The starting design is a nanobody against a phage DNA packaging protein. It sits on a largely helical surface, touching it with all three CDR loops and part of its framework.

Target sequence: MSMAVTGLITLEEAKAYLRIDGNEEDDLIARLIASSERLCLDTLRKEEPEETAAFKMAVLFSVAYLYEHREDADYHNLLLTLRSLLFGERKEAF

Starting nanobody: QVQLVESGGGSVQAGGSLRLSCAASGNTFSVMLYGWFRQGPGKEREGVASIFTRRGATYYTDSVKGRFTISQDNAKNTIYLQMNSLKPEDTAMYFCAGFVGGRGSSRRGTAGPYWGRGTQVTVSS

Structure prediction before any mutation:
Amino acid sequence: MSMAVTGLITLEEAKAYLRIDGNEEDDLIARLIASSERLCLDTLRKEEPEETAAFKMAVLFSVAYLYEHREDADYHNLLLTLRSLLFGERKEAF
Amino acid sequence: QVQLVESGGGSVQAGGSLRLSCAASGNTFSVMLYGWFRQGPGKEREGVASIFTRRGATYYTDSVKGRFTISQDNAKNTIYLQMNSLKPEDTAMYFCAGFVGGRGSSRRGTAGPYWGRGTQVTVSS
């Protein structure tokens, strides 16, 4: 399954950033990690993650945003934010 | 809608400390994440530290972890970067950024992100 390609951000790392102590939401957080990594990779137009601070921070932002705004997420704003976070380290060459 | 003004930059010898401030004004309740970024001579802009406004979770790039501390003072709408044990490679223009994620984040040009104009940090050996 494609989930193994997107394992750069661990469940433990995400929970630490969200300050979540219990295990009750592990399935939700894992799904948010997977979705967020896909969003970031699609934004970069890349198939493999990069181990950069910008990529990790962008994924964690997306996880935190979707965790807080699951029912009323503004995906337009989210995608604009991810572009800013990710392209701050890369010039648009296309 | 959100203005960010950095201060506290300057010149310091290696091993020294500086504290940067980022004063936020305007529609600040819409900001979900504040970050410090830096751009050294001839280098790409890179993330340094970030803080989530609601829960206070922090992130640091590896090269500053243990030396830099990001914090916020909600009463003053100010974000700080305490930089200790400074090295010449920390020399850069430092920028404060605000990333919008609240309900007030309209897509008609108010969605952010917002950037300050930067403050220079120069570390001499």
């Amino acid at each position: 399954m494609s989930m193994a390609v997107t394992g750069l951000i661990t469940l433990e790392e995400a929970k630490a950033y969200l300050r979540i102590d219990g295990n009750e939401e592990d399935d939700l957080i894992a799904r948010l990690i997977a979705s967020s990594e896909r969003l970031c990779l699609d934004t970069l137009r890349k198939e493999e993650p990069e181990e950069t601070a910008a990529f990790k921070m962008a994924v964690l932002f997306s996880v935190a945003y979707l965790y807080e705004h699951r029912e009323d997420a503004d995906y337009h704003n989210l995608l604009l934010t991810l572009r800013s976070l990710l392209f701050g380290e890369r010039k648009e060459a296309f | 809608q959100v203005q960010l003004v950095e201060s506290g930059g300057g010149s310091v010898q290696a091993g020294g400390s500086l504290r940067l401030s980022c004063a936020a004004s305007g529609n600040t309740f819409s900001v979900m994440l504040y970050g410090w970024f830096r751009q050294g001579p001839g280098k790409e802009r890179e993330g340094v530290a970030s803080i989530f406004t609601r829960r206070g979770a922090t992130y640091y790039t590896d090269s500053v972890k243990g030396r830099f501390t990001i914090s916020q003072d909600n009463a003053k709408n100010t974000i700080y970067l305490q930089m200790n044990s400074l090295k010449p490679e920390d020399t850069a223009m430092y920028f404060c950024a605000g990333f919008v994620g609240g309900r007030g984040s309209s897509r008609r040009g108010t969605a952010g992100p917002y950037w300050g104009r930067g403050t220079q940090v120069t570390v001499s050996s």

Residues are numbered sequentially along each chain, not by an antibody scheme. In CDR1, Met32 and Leu33 lie against target Phe61. In CDR2, Tyr59 rests on target Tyr17, Lys56, Met57 and Leu60, while Arg55 forms a salt bridge with target Glu68. In CDR3, Phe99 covers target Phe61, Thr81 and Leu85.

Every structure and binding effect described here is predicted by computation, not measured. Each mutant is made from, and compared with, the best design so far, called the reference.

Q: What does P113L do in CDR3?

A: The mutant is a far poorer predicted binder and is set aside. Pro113 rests against target Ser84, but with leucine the complex cannot be modelled reliably, so contacts offer no explanation.

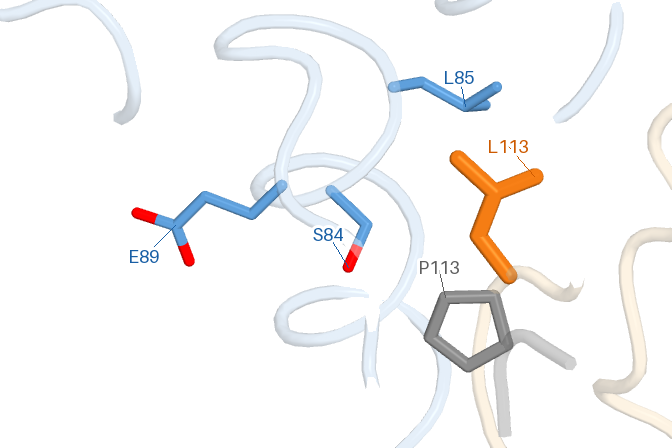
P113L is shown near target Ser84, Leu85 and Glu89, with the old side chain gray, the new one orange and target residues blue. Throughout, dashed lines are the polar contacts of just the one model drawn; the text follows the consensus of the predictions, so the two can differ.

Q: How does A57G in CDR2 fare?

A: It gives a better predicted binder and becomes the reference. Ala57 presses on target Tyr17, whereas glycine only grazes target Ala16, Tyr17 and Arg19. Binder Phe52 also trades target Phe61 for Glu68. Removing the methyl group may let the loop settle more comfortably.

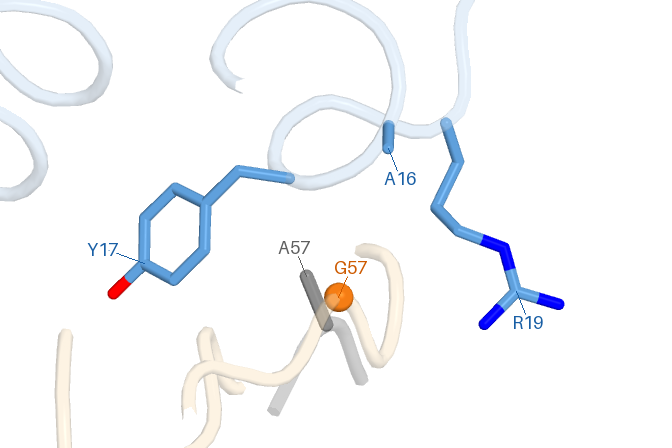
A57G is shown beside target Ala16, Tyr17 and Arg19.

Q: What about G56D, next door?

A: This is a poorer predicted binder, so Gly56 stays. The glycine backbone hydrogen-bonds to target Arg19, which aspartate hardly reaches despite its complementary charge. Binder Gly101 also loses its bond to target His69. The turn may need glycine's flexibility.

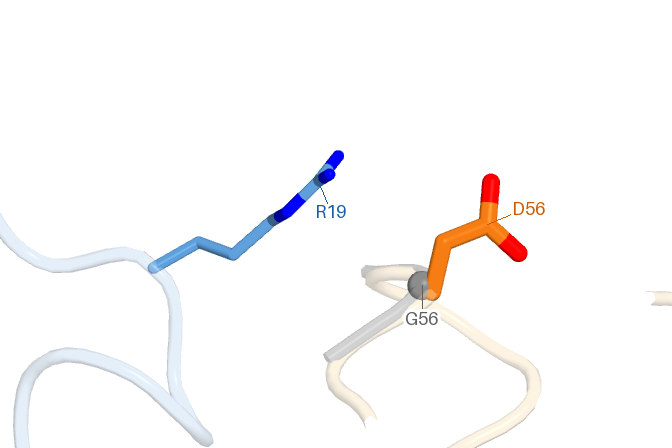
G56D appears with target Arg19.

Q: What follows from G102R in CDR3?

A: A poorer predicted binder results, and the reference stands. Gly102 only brushes target His69, while arginine lies against target Asn77 and forms a salt bridge with target Asp74. However, binder Gly56 and Gly101 lose their backbone hydrogen bonds to target Arg19 and His69, which may outweigh the new charge pair.

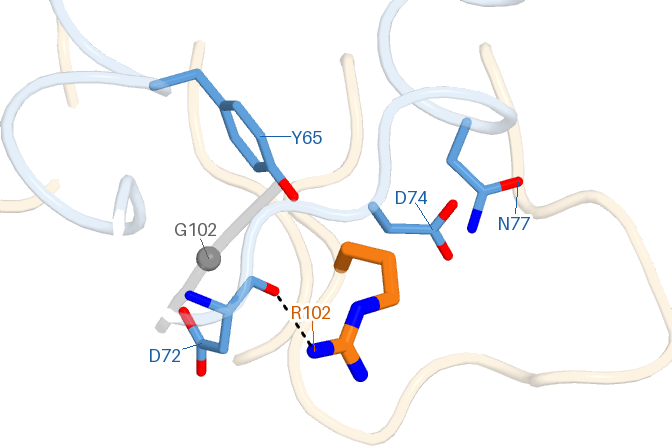
G102R is shown with target Tyr65, Asp72, Asp74 and Asn77, the old binder laid onto the new pose.

Q: What does F52N do in CDR2?

A: It makes a better predicted binder and is carried forward. Phenylalanine touches target Tyr17, Leu18, Ala64 and Glu68. Asparagine keeps only the Tyr17 contact, but its amide hydrogen-bonds to that residue's backbone. Elsewhere, binder Arg103 gains a salt bridge to target Asp72, and binder Gly56 loses its bond to target Arg19. The new polar contacts may compensate for the lost ring.

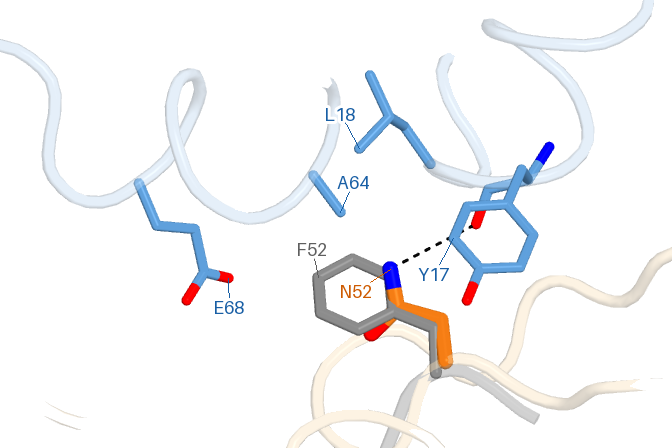
F52N appears among target Tyr17, Leu18, Ala64 and Glu68.

Q: How does P113L fare on this reference?

A: This time the mutant is a better predicted binder, and it becomes the reference. Where proline meets only target Ser84, leucine spans target Thr81, Ser84 and Leu85, a plausible fit for a branched hydrophobic side chain. Binder Leu33 gains contacts with target Tyr17 and Ala64, although Asn52 loses its hydrogen bond. With A57G and F52N now present, the reversal suggests that CDR2 influences what CDR3 can accommodate.

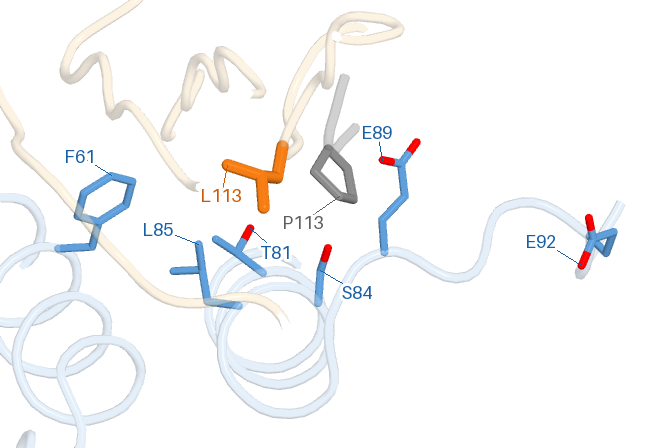
P113L is shown with target residues including Thr81, Ser84 and Leu85.

Q: What is the effect of S105K in CDR3?

A: Predicted binding is essentially unchanged, and serine stays. Neither residue holds a lasting contact with the target, so the added charge appears to have no partner.

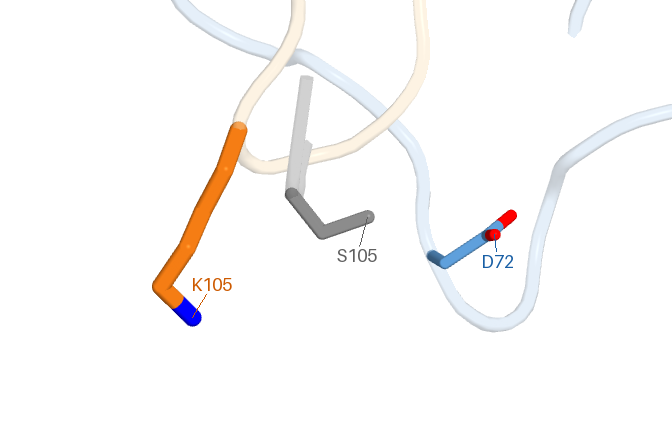
S105K is shown with target Asp72.

Q: And G101E, in the same loop?

A: The mutant is a comparable predicted binder and is not adopted. Glycine's backbone bonds to target Tyr65 and Asn77, while glutamate leans on Tyr65 and bonds to target His69. Binder Asn52 regains its hydrogen bond, but binder Arg55, Val100 and Gly102 lose theirs, so the changes may cancel.

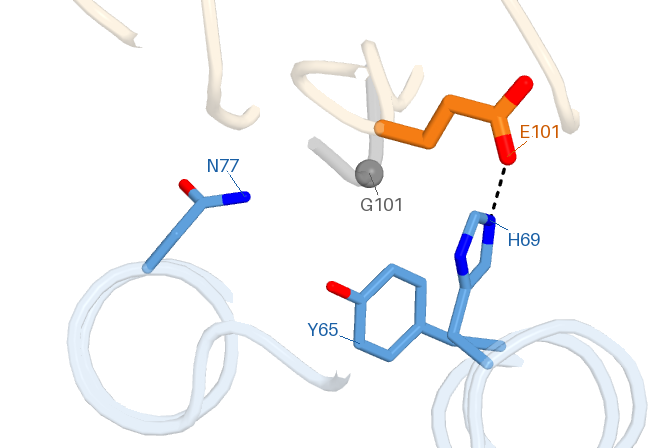
G101E appears beside target Tyr65, His69 and Asn77.

Q: What happens with R55D+G56W in CDR2?

A: The pair yields a far poorer predicted binder and is dropped. In the reference, Arg55 lies along target Leu18, Arg19 and Tyr67 and pairs with target Glu68, while Gly56 skims Arg19. The mutant has no dependable modelled placement. Aspartate could repel Glu68 and tryptophan could crowd the turn, but their effects cannot be separated.

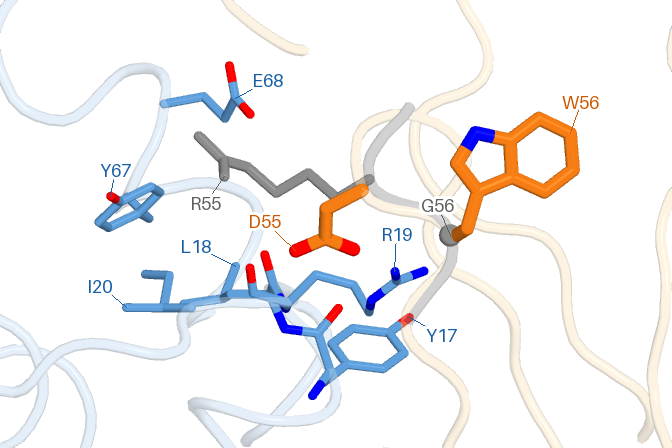
R55D+G56W is laid onto the earlier design's pose, near target Leu18, Arg19, Tyr67 and Glu68.

Q: What does G104S do in CDR3?

A: It is neither a better nor a poorer predicted binder, so the reference holds. Both residues bond backbone to backbone with target Asp72. Serine's hydroxyl adds a bond to that same backbone, perhaps offset by binder Val100 losing its bond to target Asn77.

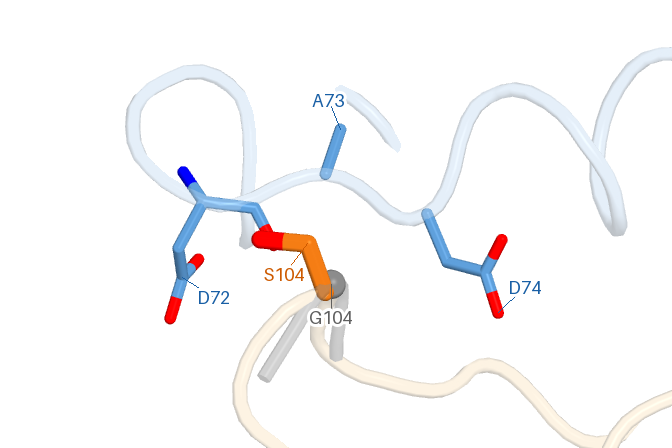
G104S is shown by target Asp72, Ala73 and Asp74.

Q: How does F99M+L113Y in CDR3 compare?

A: It is a much poorer predicted binder, and neither substitution is kept. Methionine retains target Phe61 and Thr81 but loses the contact that phenylalanine makes with target Tyr65. Tyrosine retains target Thr81 and Ser84 but loses Leu85. Binder Arg55 also loses contact with target Arg19 and Tyr67. A looser hydrophobic fit is plausible, though neither substitution can be blamed alone.

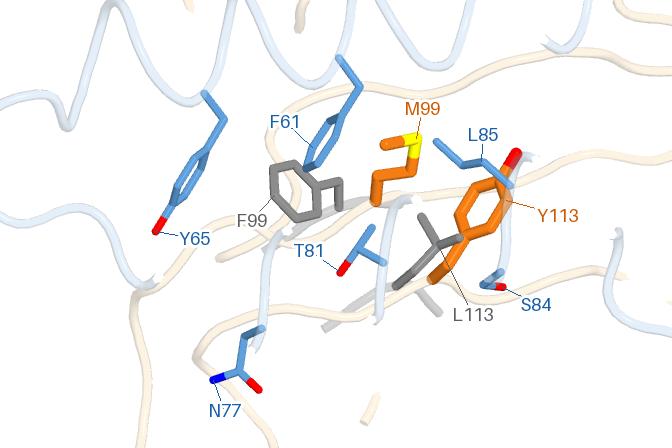
F99M+L113Y appears with target Phe61, Tyr65, Asn77, Thr81, Ser84 and Leu85.

Q: What comes of Y34L+G104A, in CDR1 and CDR3?

A: Together they give a better predicted binder, the new reference. Tyr34 scarcely meets target Phe61, whereas leucine nestles against the hydrophobic target pair Phe61 and Leu85. Ala104 keeps the backbone bond to target Asp72 and adds contact with target Asp74. Binder Ile51 and Asn52 gain hydrogen bonds to target Tyr17, while binder Met32 and Leu33 give up some packing. Either substitution, or both, may be responsible.

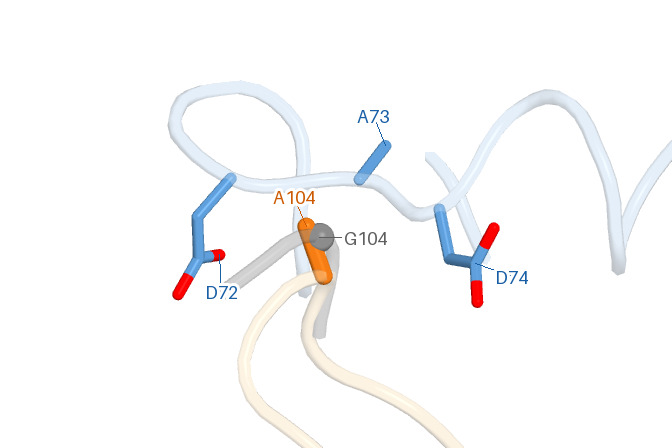
G104A is shown by target Asp72, Ala73 and Asp74.

Q: What if N52F restores the original CDR2 residue?

A: The result is a similar predicted binder, and asparagine stays. Phenylalanine exchanges the hydrogen bond to the target Tyr17 backbone for broader contact with target Tyr17, Leu18, Ala64 and Glu68. The salt bridge to Glu68 passes from binder Arg55 to Arg54. Asparagine's earlier advantage therefore seems to depend on its surroundings.

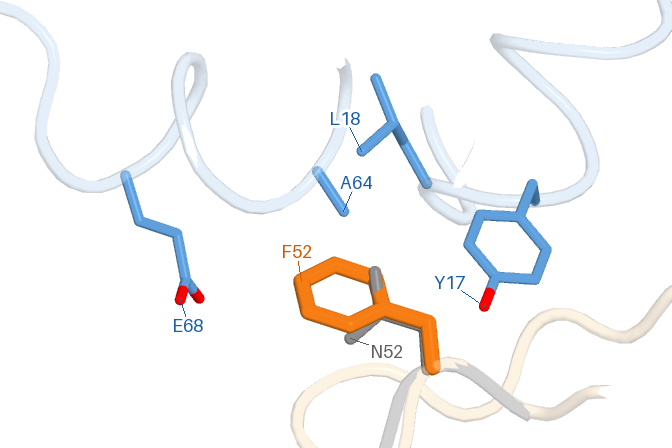
N52F appears among target Tyr17, Leu18, Ala64 and Glu68.

Q: How does F99W+R108V in CDR3 fare?

A: This mutant is a poorer predicted binder and is left behind. Tryptophan touches target Phe61, Tyr65, Asn77 and Thr81, as phenylalanine does, and adds a hydrogen bond to Thr81. Binder position 108 has no consistent target contact before or after. The contacts do not explain the decline.

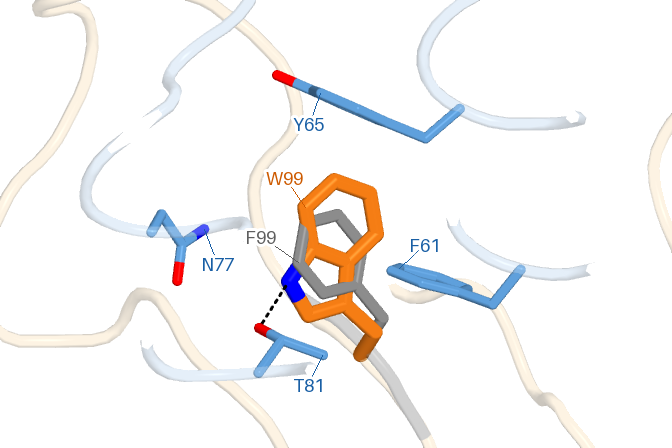
F99W is shown with target Phe61, Tyr65, Asn77 and Thr81.

Q: What does L113K do in CDR3?

A: Lysine makes a poorer predicted binder, so leucine remains. The contacts with target Thr81, Ser84 and Leu85 disappear, with nothing stable in their place. A charged side chain probably favors solvent over this uncharged patch.

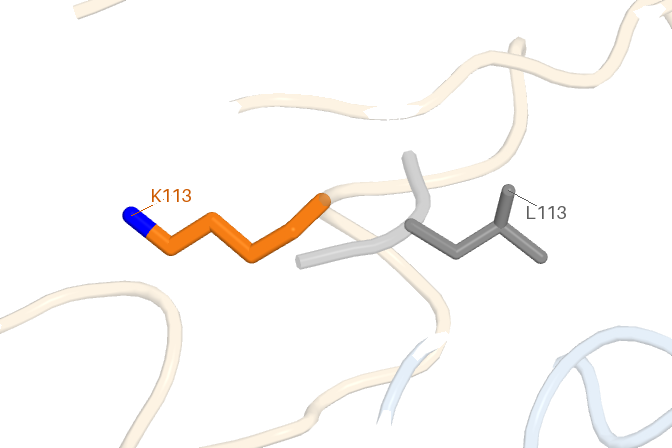
L113K is shown with the old binder laid onto the new pose and no target residue close enough to draw.

Q: What is the effect of G57S in CDR2?

A: The mutant is a far poorer predicted binder, and glycine is retained. Gly57 bonds backbone to backbone with target Tyr17. Serine bonds to that backbone through its side chain instead and presses on target Tyr17 and Arg19, while binder Ile51 and Tyr59 lose their hold on Tyr17. Taken with the alanine result, this suggests that even a small side chain gets in the way.

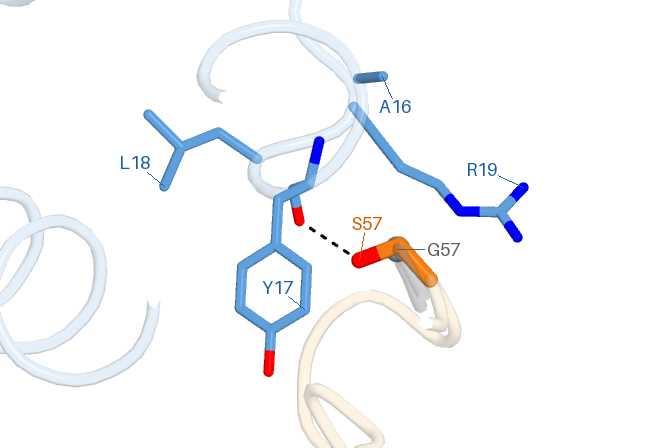
G57S appears beside target Ala16, Tyr17, Leu18 and Arg19.

The best design overall carries Y34L+F52N+A57G+G104A+P113L. It is a far better predicted binder than the start, with a confidently modelled interface.

Final nanobody: QVQLVESGGGSVQAGGSLRLSCAASGNTFSVMLLGWFRQGPGKEREGVASINTRRGGTYYTDSVKGRFTISQDNAKNTIYLQMNSLKPEDTAMYFCAGFVGGRASSRRGTAGLYWGRGTQVTVSS

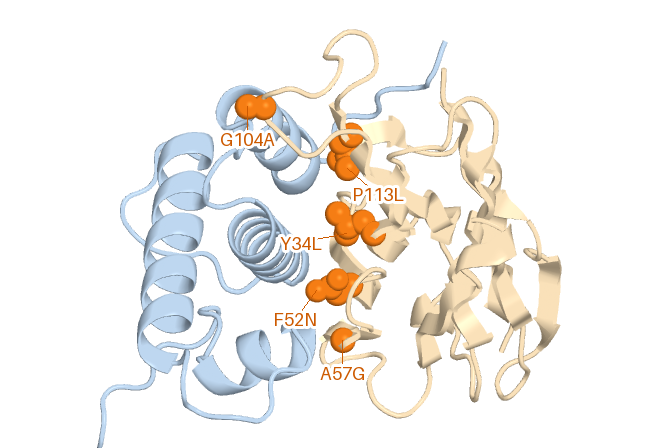
The final complex is shown with the target pale blue, the binder pale orange and the side chains that differ from the start as orange spheres.

Against this target, the predictions favor a hydrophobic center bordered by backbone hydrogen bonds. Binder Leu34, Phe37, Phe99 and Leu113 cover the helical surface around target Met57, Phe61, Thr81 and Leu85, although Leu113 helps only after the CDR2 changes. Around target Tyr17, the favored binder has glycine at 57, the aromatic Tyr59, and either asparagine or phenylalanine at 52, with a nearby arginine facing target Glu68. Small residues suit binder position 104, whose backbone meets target Asp72.

The predictions argue against a side chain at binder position 57, aspartate at 56, arginine at 102 and lysine at 113. Replacing Arg55 or Phe99 also looks risky, though that evidence comes only from paired substitutions. An added hydrogen bond or salt bridge does not reliably improve predicted binding, especially when existing backbone contacts are lost with it.